# Side-chain changes in a minibinder for a Flavobacterium histidine kinase

The target was a histidine kinase from Flavobacterium, possibly just one domain of it.

Target sequence: MEQPNIEYFEKLSNNNVSFKQKLIDIVKYEFPLELSDYESLIKNDKLKEASEIVHKLKHKIGVLGMTNSYVLAETFEHSLRDGGTENQAEFESVLVTVKVFIDQL

Starting binder sequence: GPLTIHEAKRALLNHVRPVFLRLLDEAAALIAKTDDPAEKERIRQAKLAEFAKYAKAQAEKSGIPPKNKDEVVDFLLWLFSRVAAYLDQ

Predicted complex (target, then binder):
């Protein structure tokens, strides 16, 4: 399973510690809320709205350095927009992995 | 060889970083002068629009392949909007 890391945060922050910490704090705060929104939308079959949340989660997956999971998230986002749910289980496994990492920051 | 999408995001961010930070600083200063949530949101959206115009122009000059350019710009605007959302903290 591809694992998150903060190396890309450091690269995006250009070694600015204050900016890096701000990005980490934003991800820590927003991810649980977006995960909850995603779960509610999927449960209620609101696939197009769920695609919008997946778009946000995709960016967070990307800044956590998960290059392969980013592509998976992008593919799932497009499937949802087209009314499908291809790769939903795989995407949700990525979210569990991210949640575990976020909880330990 | 051509940059990956992730390398392009980092490289363009580094190039536009002075403007990115300046517009956020300007937004923070304006937001500090009001208690009205609607006015704070107008300020954030105005500064995002200024940044978007600049970021799109720099992406056009950048040599990023056209297929990746929109995604790189989308990333930069996403990042700006996330940071802007917390300027009153």

All structures here were predicted, and every verdict on binding was computed from them rather than measured.

1. The Leu13Met variant was compared with the starting binder, and its predicted binding was judged equivalent. On the binder's first helix, leucine and methionine both rested against the target's Leu12. The more flexible side chain found no new partner, and the starting binder remained the running best.

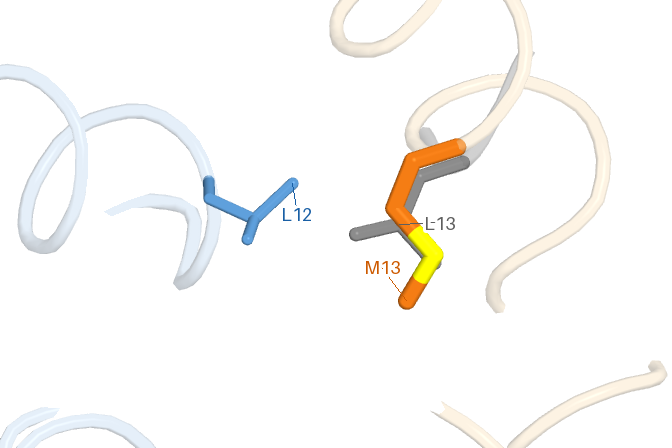
Leu13Met beside the target's Leu12, with the old side chain in gray, the new one in orange and the target in blue. These views use one predicted model apiece and draw its polar contacts as dashes; a bond that most other predictions lack is treated as absent in the text.

2. In silico, the Tyr86Glu variant's affinity fell far below the running best. Tyr86, on the binder's third helix, had lain against the target's Ile26, Tyr29 and Glu30 and hydrogen-bonded to Glu30. Glutamate kept only the Ile26 contact and sat near the target's Asp25. Lost ring packing and charge repulsion probably outweighed the contacts gained elsewhere.

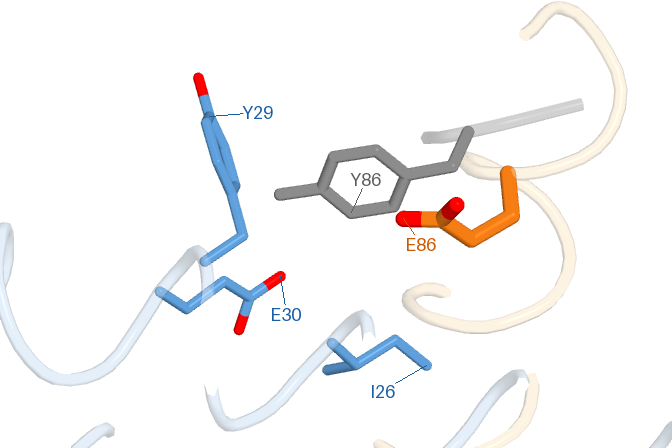
Tyr86Glu with the target's Ile26, Tyr29 and Glu30.

3. Trp78Thr brought a large loss in predicted affinity. The tryptophan, on the third helix, had covered the target's His59, Lys60 and Val63. Threonine is probably too small to span that surface, though the variant could not be placed reliably on the target.

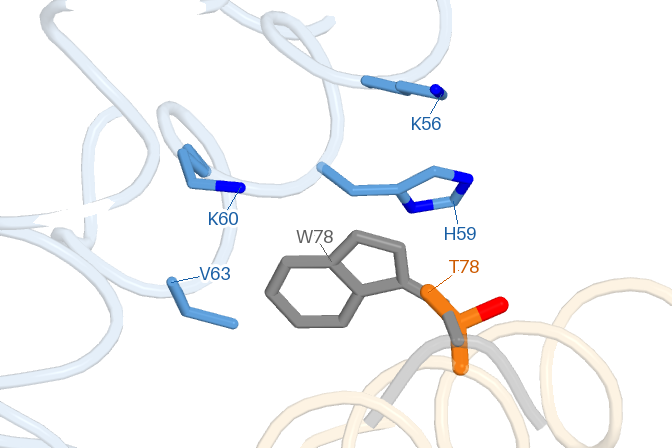
Trp78Thr with the target's Lys56, His59, Lys60 and Val63.

4. For Arg82Asp, the computed binding outlook was strongly negative. Arg82, one helical turn from the binder's Trp78, had formed a salt bridge with the target's Glu30. No dependable bound arrangement emerged with aspartate, but an acid facing another acid would be expected to repel it.

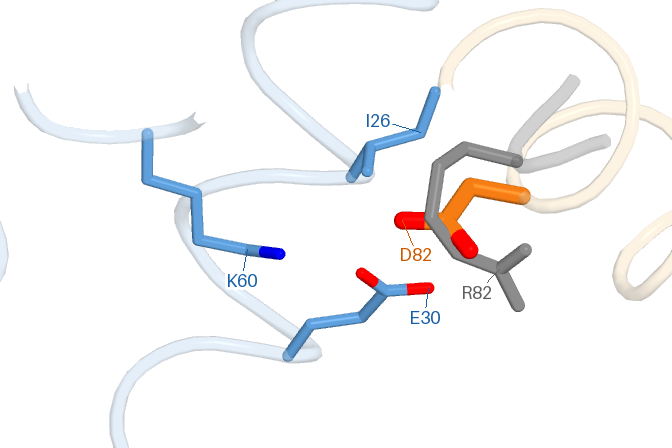
Arg82Asp with the target's Ile26, Glu30 and Lys60.

5. Set against the running best, the Asn68Asp variant was predicted to bind worse. Neither side chain at this third-helix position made lasting contact with the target, so the contacts did not explain the decline.

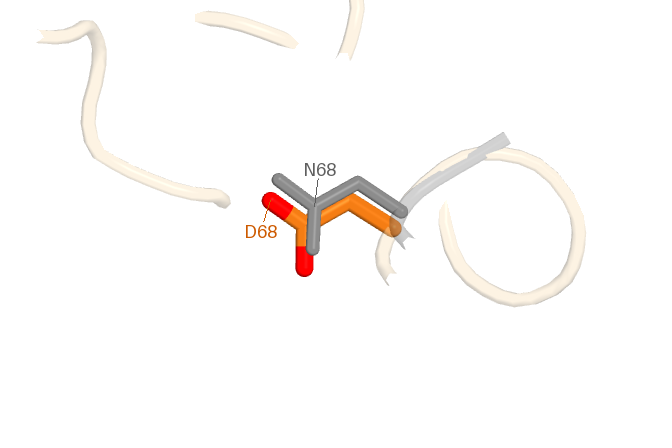
Asn68Asp, with no target residue near enough to be drawn.

6. The Leu13Phe variant's modelled affinity improved, and it became the running best. Phenylalanine kept leucine's contact with the target's Leu12 and also reached its Phe19, while the binder's His6 stopped packing against the target's Tyr8. In this background, the larger ring may have covered the hydrophobic patch more fully.

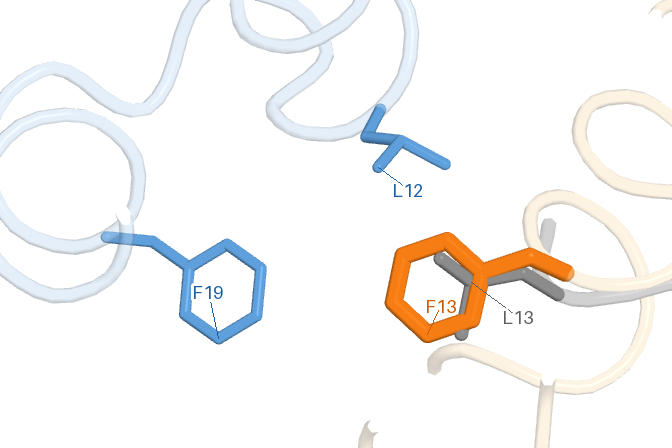
Leu13Phe with the target's Leu12 and Phe19.

7. Leu21Ile left predicted affinity about level and was not kept. This first-helix leucine had only grazed the target's Phe19, and isoleucine made no consistent contact, so there was apparently little to lose.

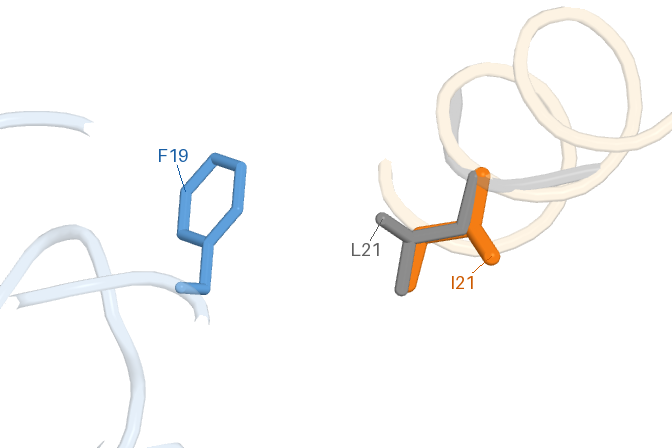
Leu21Ile with the target's Phe19.

8. With Phe20Arg and Trp78Ser together, the predicted outlook for binding was much poorer. Phe20, on the first helix, had leaned on the target's Phe19, and Trp78 on its His59, Lys60 and Val63. The variant yielded no trustworthy complex. Given the Trp78Thr result, losing the tryptophan may have been enough, leaving the effect of Phe20Arg unknown.

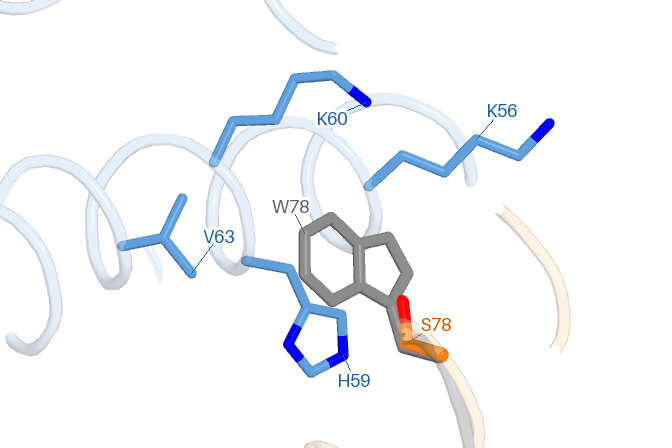
Trp78Ser, laid onto the earlier design's pose, with the target's Lys56, His59, Lys60 and Val63.

9. The Arg82Lys variant was weighed against the running best, and its predicted binding was far worse. Lysine preserved the salt bridge to the target's Glu30, but its charge sat near the target's Lys60, which lost its contact with the binder's Trp78. That disturbance may have contributed, since keeping the salt bridge was not sufficient.

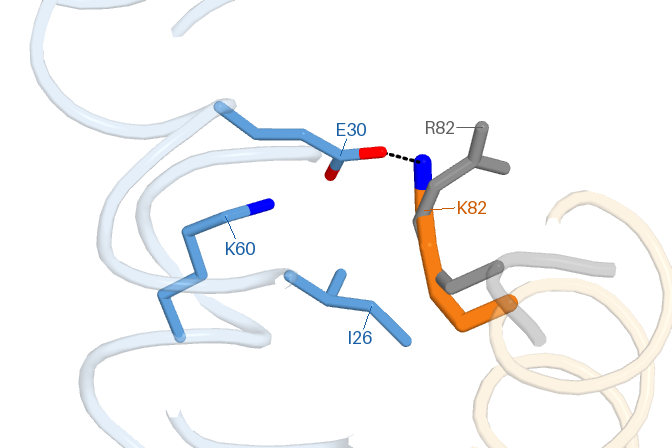
Arg82Lys with the target's Ile26, Glu30 and Lys60.

10. In silico, the Arg17Glu variant's affinity declined. From the first helix, arginine had hydrogen-bonded to the backbone of the target's Leu12 and rested on its Asn14. Glutamate merely brushed the target's Ser13 and Asn16, suggesting that this site suited a longer side chain able to donate hydrogen bonds.

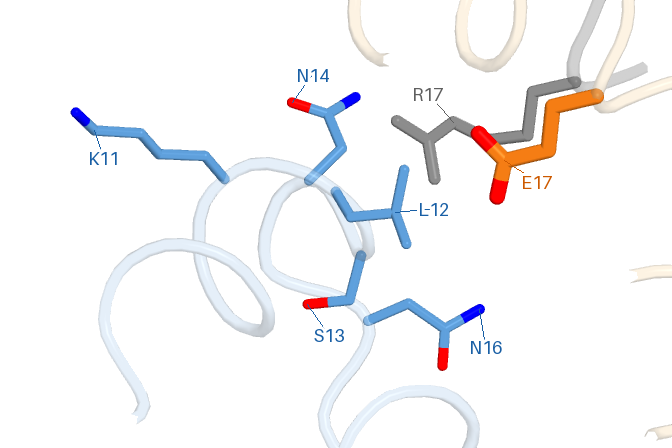
Arg17Glu with the target's Lys11, Leu12, Ser13, Asn14 and Asn16.

11. Arg10Ala produced a gain in predicted affinity and joined Leu13Phe in the running best. The first-helix arginine had lain against the target's Tyr8 and Lys11. Alanine still touched Tyr8 and added a hydrogen bond to it through the binder's backbone. Removing a bulky positive group beside a lysine may have let the helix settle more comfortably.

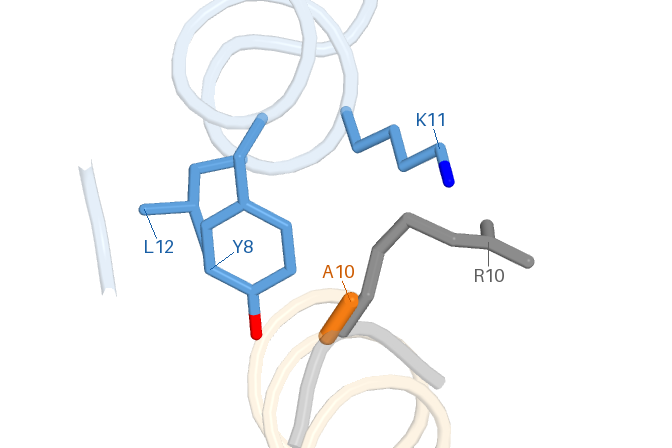
Arg10Ala with the target's Tyr8, Lys11 and Leu12.

12. For Lys9Trp with Asp74Gln, the modelled binding outlook was negative. On the first helix, position 9 traded a hydrogen bond to the target's Tyr70 for packing against its Tyr8, His59, Gly62 and Tyr70, and the binder's His6 also gained contacts. On the third helix, Asp74's hydrogen bonds to the target's His55 and His59 gave way to glancing contacts. The extra packing perhaps could not repay the lost polar bonds, though neither change was tested alone.

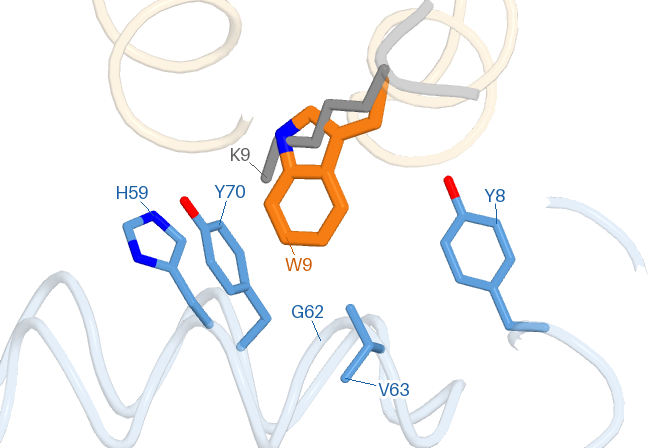
Lys9Trp with the target's Tyr8, His59, Gly62, Val63 and Tyr70.

13. The variant combining Ala10Gly and Leu79Phe was predicted to bind worse than the running best. Glycine kept the backbone hydrogen bond to the target's Tyr8 but lost alanine's packing. On the third helix, Leu79 had only skimmed the target's Leu23, whereas phenylalanine pressed on its Leu12, Phe19 and Leu23. That Phe19 gained contact with the binder's Val83 but lost the binder's Phe13 and Phe20. Crowding by the new ring, glycine's tendency to loosen helices, or both could have been responsible.

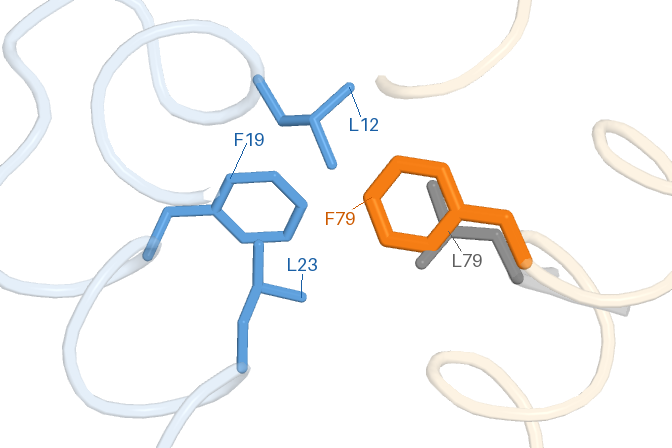
Leu79Phe with the target's Leu12, Phe19 and Leu23.

14. With Ile5Leu and Leu21Asp, computed affinity improved over the running best, and both first-helix changes were carried forward. Position 5 gained a light touch on the target's Tyr70, while position 21 lost its faint contact with the target's Phe19. Elsewhere, the binder's Glu71 gained a salt bridge to the target's Lys58, His6 shifted its packing from the target's Tyr70 to Tyr8, and Arg17 exchanged its bond to the target's Leu12 backbone for contact with Phe19. The benefit may have been indirect, and neither change could be credited alone.

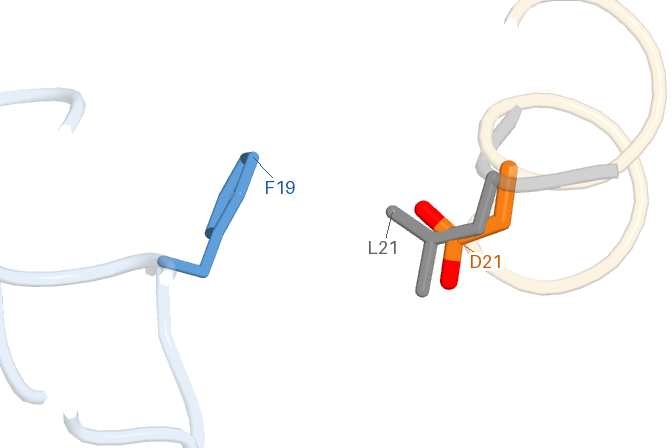
Leu21Asp with the target's Phe19.

15. Arg82Ala gave roughly unchanged predicted affinity and was not adopted. Alanine gave up the salt bridge to the target's Glu30 and only just reached its Ile26. In this running best, however, arginine also sat near the target's Lys60, so removing it may have cancelled an attraction and a repulsion together. A small neutral residue was tolerated where aspartate and lysine, in earlier backgrounds, had not been.

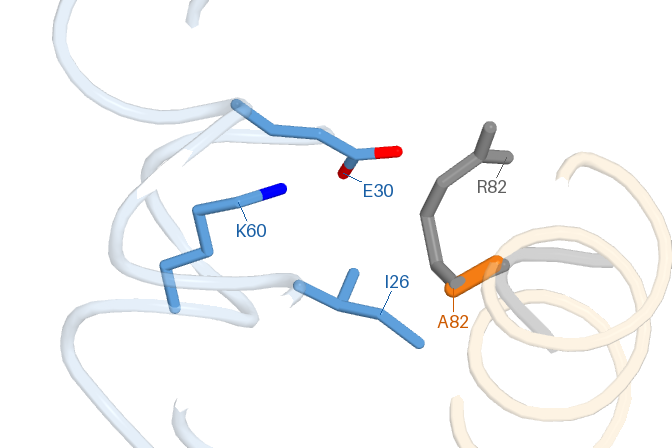
Arg82Ala with the target's Ile26, Glu30 and Lys60.

16. For His6Ser with Ala8Glu, both on the first helix, the predicted binding outlook was neutral, and the running best stood. Serine retained the packing and backbone hydrogen bond with the target's Tyr8 but lost its Thr67. Position 8 had no lasting target contact either way. The salt bridge from the binder's Glu71 to the target's Lys58 also disappeared, suggesting that it was dispensable.

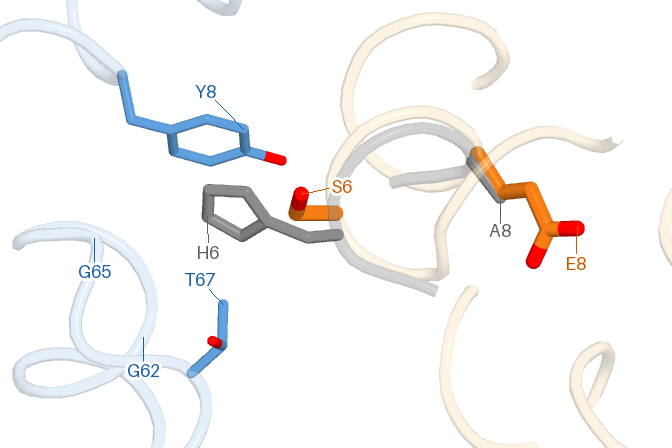
His6Ser and Ala8Glu with the target's Tyr8, Gly62, Gly65 and Thr67.

17. The Phe13Val variant's predicted binding was judged equivalent to the running best, so phenylalanine stayed. Valine held on to the target's Leu12 but did not reach its Phe19. That reach had seemed useful in Leu13Phe, and perhaps mattered less now that the binder's Arg17 also touched Phe19.

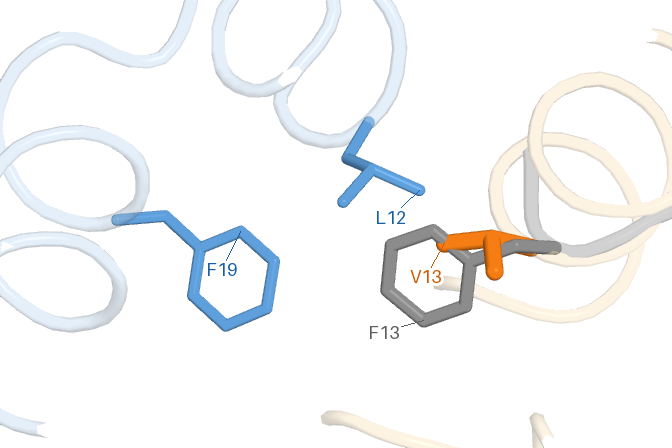
Phe13Val with the target's Leu12 and Phe19.

18. In silico, the Glu71Phe variant's affinity declined relative to the running best. This third-helix glutamate had paired with the target's Lys58 and hydrogen-bonded to its Tyr70, despite lying near the target's Glu74. Phenylalanine rested only on Glu74. The binder's Lys9 also lost its bond to Tyr70, and Arg82 its packing against the target's Glu30. Disrupting the polar network around Tyr70 was a plausible cause.

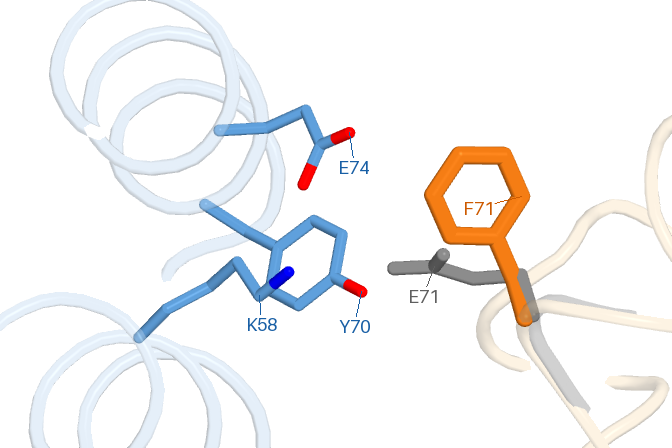
Glu71Phe with the target's Lys58, Tyr70 and Glu74.

The best design overall was variant 14, carrying Ile5Leu, Arg10Ala, Leu13Phe and Leu21Asp. It was predicted to bind far better than the starting binder, with a confidently modelled interface.

Final binder sequence: GPLTLHEAKAALFNHVRPVFDRLLDEAAALIAKTDDPAEKERIRQAKLAEFAKYAKAQAEKSGIPPKNKDEVVDFLLWLFSRVAAYLDQ

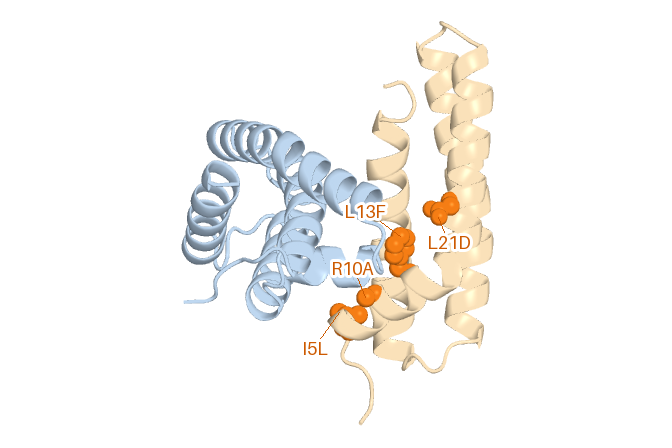
The whole final complex, with the target in pale blue, the binder in pale orange and the side chains that differ from the start as orange spheres.

Against this target, the predictions favored two large aromatic anchors on the binder's third helix: Trp78 over the target's His59, Lys60 and Val63, and Tyr86 against its Ile26, Tyr29 and Glu30. They also favored a polar group of binder residues, with Glu71 and Lys9 bonding to the target's Tyr70 and Asp74 to its His55 and His59, although Lys9 and Asp74 were only changed together. The binder's Phe75 packed against the target's Leu12, His59 and Val63 but was never varied.

On the first helix, the predictions preferred alanine to arginine at position 10 and arginine to glutamate at 17. Position 13 accepted several hydrophobic side chains against the target's Leu12, with phenylalanine ahead of leucine and later matched by valine. The predictions argued against shrinking Trp78, putting an acid at 82 or 86 near the target's Glu30, or placing phenylalanine at 71. At position 82 they accepted arginine or alanine, but strongly disfavored the seemingly conservative lysine.